The binder covers a mixed surface on its target, a pyridoxamine 5'-phosphate oxidase N-terminal domain-containing protein from Actinomycetes. Lysines and arginines project from strands, loops and helices, alongside a largely hydrophobic helical stretch.

Target sequence: MTWSEIGAGKYAMLTTYKKDGSPIGSPVWLAPQDGRIVVAANGDSWKIKRIRRNPNVTLQLCNARGTTTRGDVVDGHAEIIDTAETRQVRALIRQKYGIVGALVAWAGKLRGPDNTVGISITPAAPRA

Starting minibinder, 81 residues: GPSPKELAVIYFYKGIEHIIAAIEIYNDYKAYKKEKEGELEDEEIKQDMKEYDNFVAPQLIAEFILIPLYFYLHYLALLNQ

Computed backbone of the complex, before any changes:
Amino acid sequence: MTWSEIGAGKYAMLTTYKKDGSPIGSPVWLAPQDGRIVVAANGDSWKIKRIRRNPNVTLQLCNARGTTTRGDVVDGHAEIIDTAETRQVRALIRQKYGIVGALVAWAGKLRGPDNTVGISITPAAPRA
Amino acid sequence: GPSPKELAVIYFYKGIEHIIAAIEIYNDYKAYKKEKEGELEDEEIKQDMKEYDNFVAPQLIAEFILIPLYFYLHYLALLNQ
């Protein structure tokens, strides 16, 4: 229920953790897919490095820029997905965000080589 | 499908919605940058803020394209009445 509300939302705060355990939140575009939530990010970003070290993450609905949050924080388990699956994720996200998504995808190609990596997030076991 | 009158109303509302979206994007961007201003010595925060700029800028650009597009479509729908 709460997981499906996150996946149906327009934007979410993705929280990943530094080596010392402190949290860093980033607003992301997301899409639901087969019981998981998928996100696209720059493959060289610290959030990818943080996920590789600690795949435990949280999601919470937010506005487009991450300045306000709403609803429950839900726990997830993140995995970095391969290139072929990443292409599918990018297509899903572009489809969800319509003409704005298409313009953002086009602008991304102008910034040079595509280093986008998909993130697959599945629900974590509930806490007590 | 929708009548020319219905399309004119739809396109006008779409134009207004995107004006509101552009204002929200700009205000949120300023607020987020200000909130993180004191943490920019952290290399992980610094990199995340650079990615945030790349996340927001295309959204605002898209709104500046969509706003005149929808008001032009509104005008065309009015001409087709």

The binder's first helix meets the target loop bearing R65 and T67. Its second helix runs from target K18, W46 and R50, past P27, to L103 and V104. All structures and effects on binding described here are computed, not measured. Each design is made from and compared with the reference, the best design up to that point.

## Design 1: V56Q and Q59W

With V56Q and Q59W, the binder is predicted to be looser than the reference. Both positions lie in the second helix, where V56 rests against target R65 and Q59 grazes W29, A64, R65 and V104. Larger side chains may crowd this region, but the new complex is too uncertain to tell.

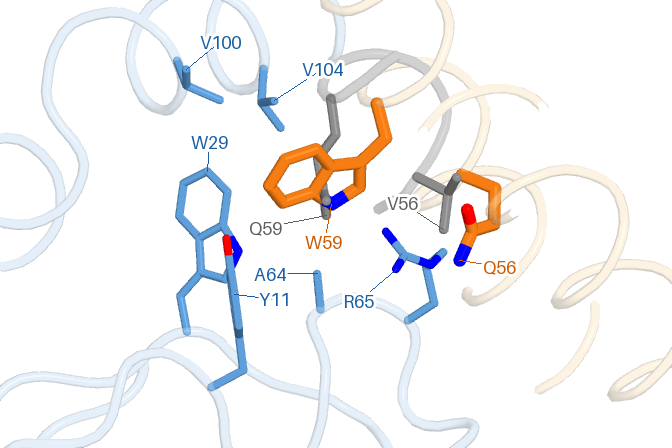
V56Q and Q59W near target W29, R65 and V104, with old side chains gray, new ones orange and target residues blue. Throughout, dashed lines are the polar contacts of just the one model drawn; a bond that most other predictions lack is treated as absent in the text.

## Design 2: V56W

V56W is expected to weaken the complex. No reliable arrangement emerges once an indole replaces the valine beside target R65, so space there may be limited.

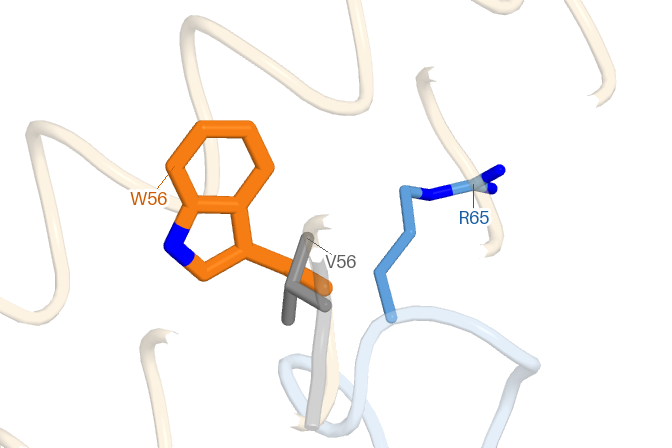
V56W beside target R65.

## Design 3: I45D and N54D

I45D and N54D are predicted to be highly beneficial for binding. In the second helix, position 45 trades a hydrophobic contact with target I24 for a salt bridge to K18, while position 54 turns a glancing contact with target R111 into a salt bridge. Binder E44 and D48 now cover target I24. Charge complementarity probably explains the gain, though neither replacement is isolated. This design becomes the reference.

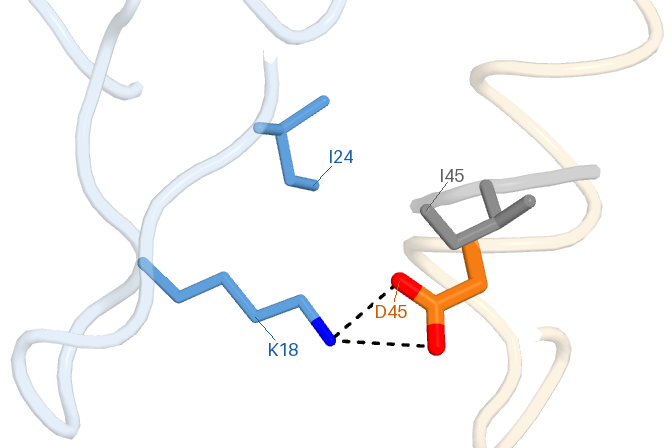
I45D with target K18 and I24.

## Design 4: Q47K and I65V

Should Q47K and I65V be adopted, the target is expected to be held about equally tightly. Early in the second helix, lysine lies against target W46 as glutamine does. Farther along, the smaller valine at 65 meets target L103 instead of W106, apparently an even hydrophobic exchange. The reference stands.

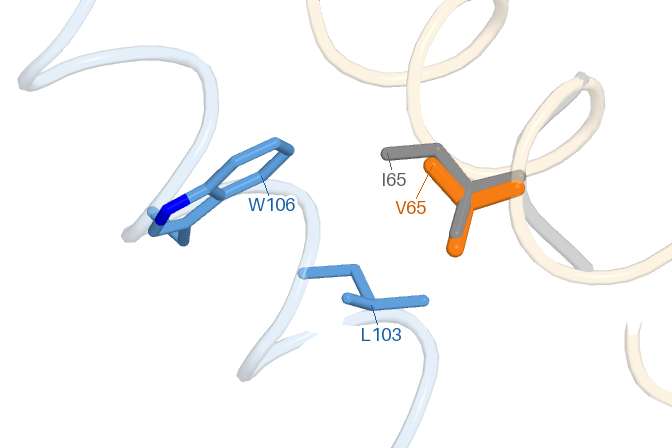
I65V with target L103 and W106.

## Design 5: P58D and I65V

With P58D and I65V in place, predicted binding rises. Binder P58 sits against target V104, A107, G108 and R111; aspartate keeps V104 and A107 and forms a salt bridge with R111, which binder D54 also engages more fully. Removing a mid-helix proline may help too. Binder V65 again meets target L103, and its part in the neutral design 4 suggests that P58D matters more. Both are carried forward.

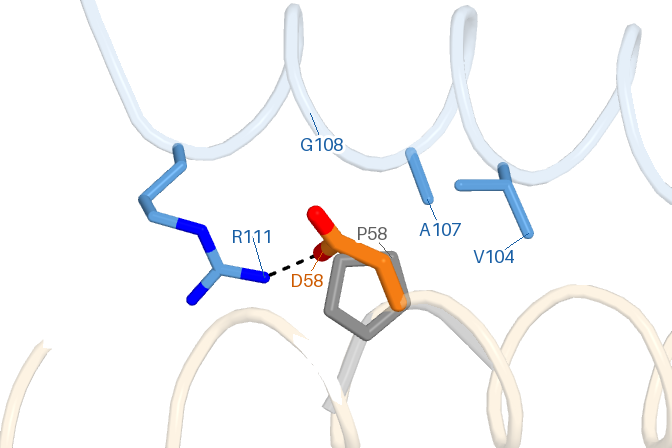
P58D with target V104, A107, G108 and R111.

## Design 6: Q47K and Q59M

Q47K and Q59M give a binder modelled as far looser than the reference. Position 47 still touches target W46, but methionine cannot reproduce the hydrogen bond that Q59 now makes to target R65, and only skims A64 and V104. Since Q47K appears tolerated in design 4, the lost bond is the likelier cause.

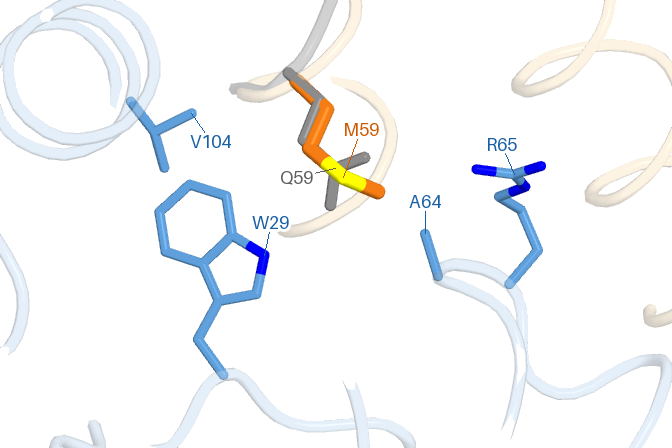
Q59M with target W29, A64, R65 and V104.

## Design 7: E35R and E44K

E35R and E44K are expected to weaken the complex greatly. Position 35, in the first helix, remains peripheral. Binder E44 lies against target K18 and W46 and pairs with R50, whereas lysine retains only W46, plausibly because its basic neighbours repel it. The salt bridge from binder D28 to target R65 also disappears.

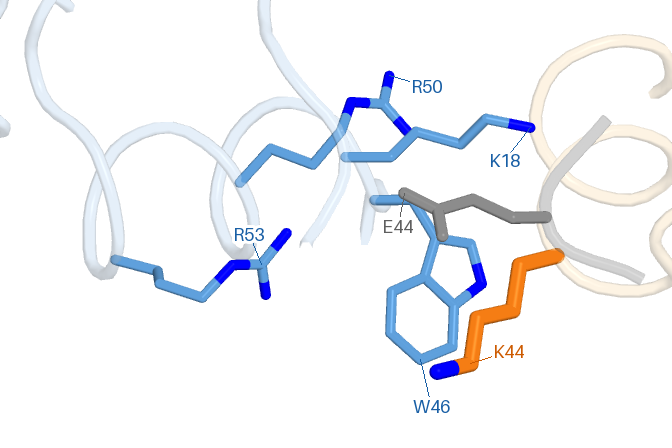
E44K with target K18, W46, R50 and R53.

## Design 8: Y11F and F55W

Y11F and F55W are predicted to be roughly neutral for binding. Binder position 11 makes no lasting target contact in either form. Midway along the second helix, tryptophan keeps the phenylalanine's contacts with target P27 and W29 and adds A64 and R65. The larger ring seems to fit without benefit, and neither replacement is kept.

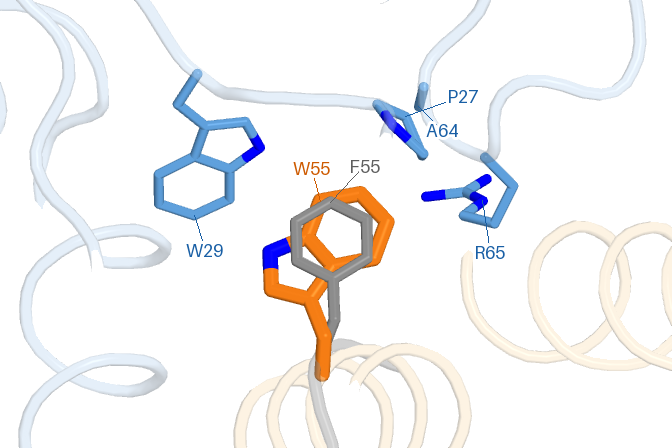
F55W with target P27, W29, A64 and R65.

## Design 9: D45E and Q59M

Should D45E and Q59M be adopted, the target is expected to be held more weakly. Glutamate preserves the salt bridge to target K18 and reaches I24. Methionine now settles against target W29 and V104, but again forfeits the hydrogen bond to R65. The added packing apparently fails to compensate.

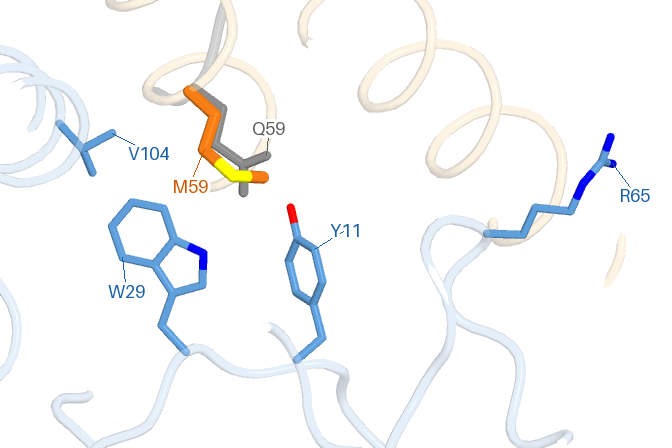
Q59M with target Y11, W29, R65 and V104.

## Design 10: E51W and D58L

With E51W and D58L in place, predicted binding falls sharply. In the reference's second helix, E51 pairs with target K47 and hydrogen-bonds to the W46 backbone, while D58 pairs with target R111. Hydrophobic replacements cannot supply those charge pairs, a plausible cause, although the new interface cannot be modelled reliably.

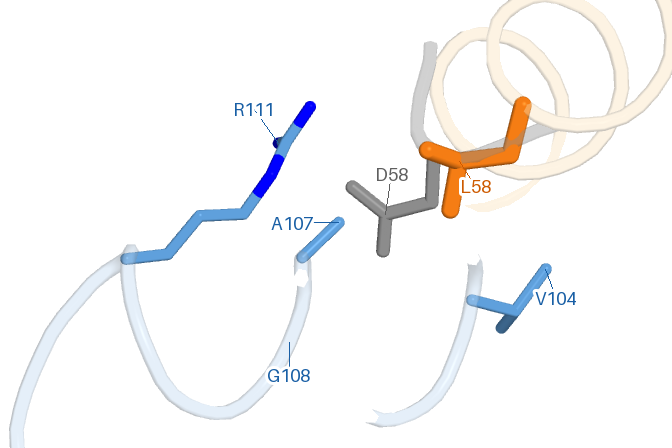
D58L with target V104, A107, G108 and R111.

## Design 11: I25V and L66I

I25V and L66I leave the binder far looser than the reference in the prediction. Binder I25, in the first helix, leans on target R65, and L66, in the second, on target I99 and L103. Shortening one side chain and rebranching the other may spoil a close fit, but no dependable pose explains so large an effect.

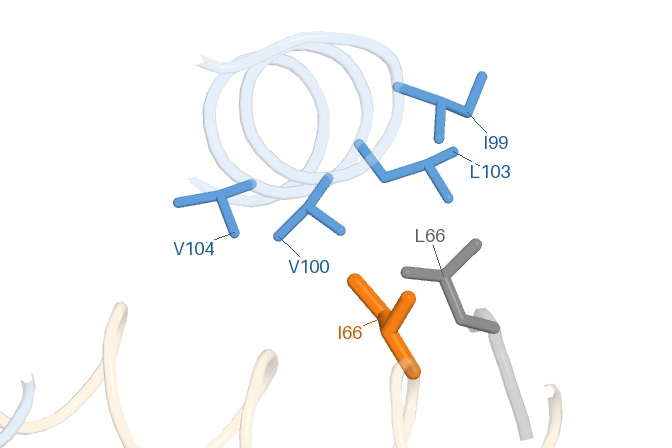
L66I with target I99, V100, L103 and V104.

## Design 12: E44K and D58N

E44K and D58N are expected to weaken the complex severely. One reverses the charge facing target R50; the other neutralizes the charge facing target R111 while roughly preserving shape. The binder's placement becomes uncertain, so an electrostatic cause is inferred from the old contacts alone.

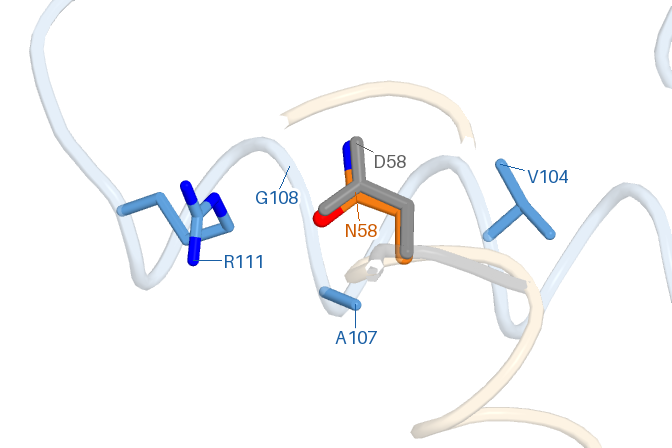
D58N with target V104, A107, G108 and R111.

## Design 13: E44R and V56M

E44R and V56M are predicted to be strongly detrimental to binding. Arginine removes an acidic partner of target R50, and methionine lengthens a side chain that now only brushes target R65. The new contacts are unresolved, but repulsion at 44 and crowding at 56 would both fit earlier designs.

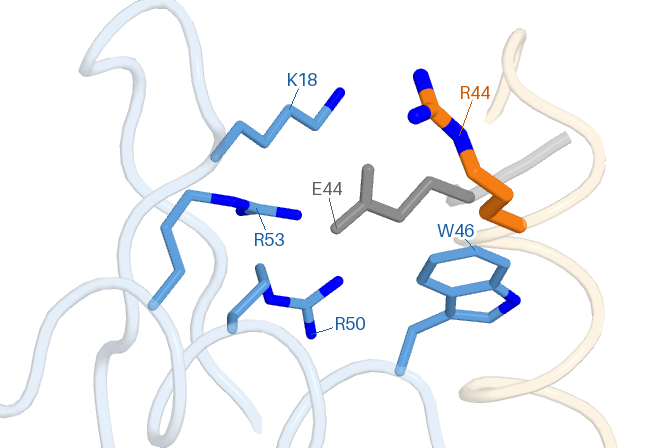
E44R with target K18, W46, R50 and R53.

## Design 14: D54S and E63H

Should D54S and E63H be adopted, the target is expected to be held much more weakly. Serine still touches target R111 but loses the aspartate's salt bridge and backbone hydrogen bond. Position 63, later in the same helix, hardly reaches target V100 either way, making D54S the more probable cause.

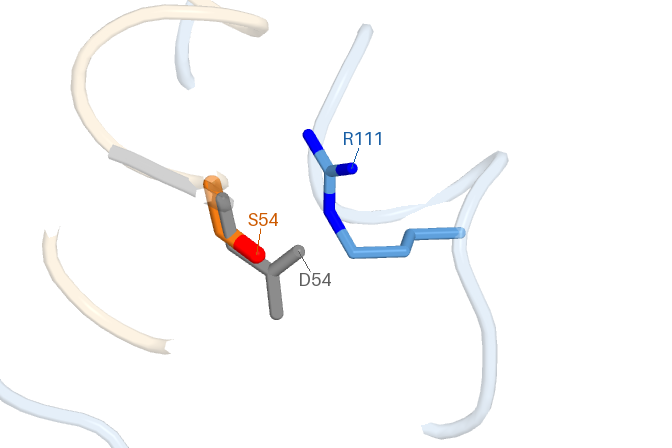
D54S beside target R111.

## Design 15: D48A

With D48A in place, predicted binding rises. In the second helix, D48 lies against target I24 and pairs with R50; alanine loses that salt bridge and only grazes I24. Binder E44, already paired with target R50, regains contact with I24. The contacts do not clearly explain the gain, which may reflect alanine's helix preference or less repulsion among neighbouring acids. This design becomes the reference.

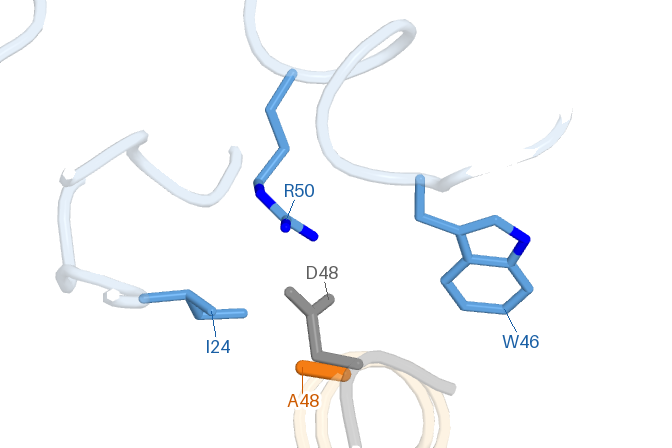
D48A with target I24, W46 and R50.

## Design 16: Q47K and Q59E

With Q47K and Q59E, the binder is predicted to be far looser than the reference. Lysine stays against target W46, while glutamate converts the hydrogen bond with target R65 into a salt bridge and meets V104. However, binder E44 loses packing with target I24 and R50, as does binder F55 with target P27. Partly burying a charge beside a valine may cost more than the bridge returns.

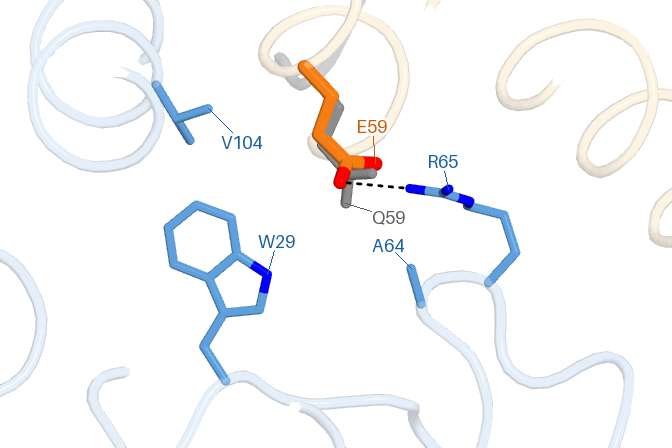
Q59E with target W29, A64, R65 and V104.

## The resulting interface

Design 15 is the best overall, with far better predicted binding than the start. It carries I45D, D48A, N54D, P58D and I65V.

Final sequence: GPSPKELAVIYFYKGIEHIIAAIEIYNDYKAYKKEKEGELEDEEDKQAMKEYDDFVADQLIAEFVLIPLYFYLHYLALLNQ

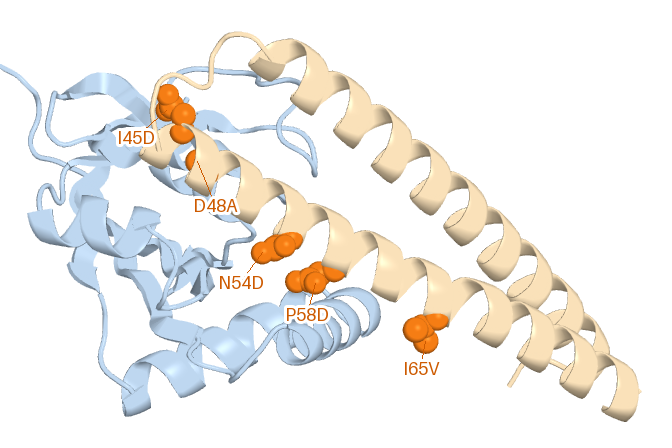
The final complex, with the target pale blue, the binder pale orange and side chains that differ from the start as orange spheres.

The predictions favor acids placed opposite particular basic residues: binder E44 at target R50, D45 at target K18, and D54 and D58 at target R111. Around target R65, they favor retaining binder I25, D28 and Y52, with a neutral, hydrogen-bonding glutamine at 59 and a small valine at 56. An aromatic ring at binder position 55 covers target P27, binder E51 bonds to the target W46 backbone, and binder A62, V65 and L66 gather against target L103.

Although most of the evidence comes from paired replacements, the predictions argue against positive charge at binder position 44, bulk at 56, loss of the acids at 54 and 58, and even conservative changes at 25 and 66 together. Nor is every salt bridge favored: alanine is preferred to aspartate at 48, and glutamine appears preferable to glutamate at 59.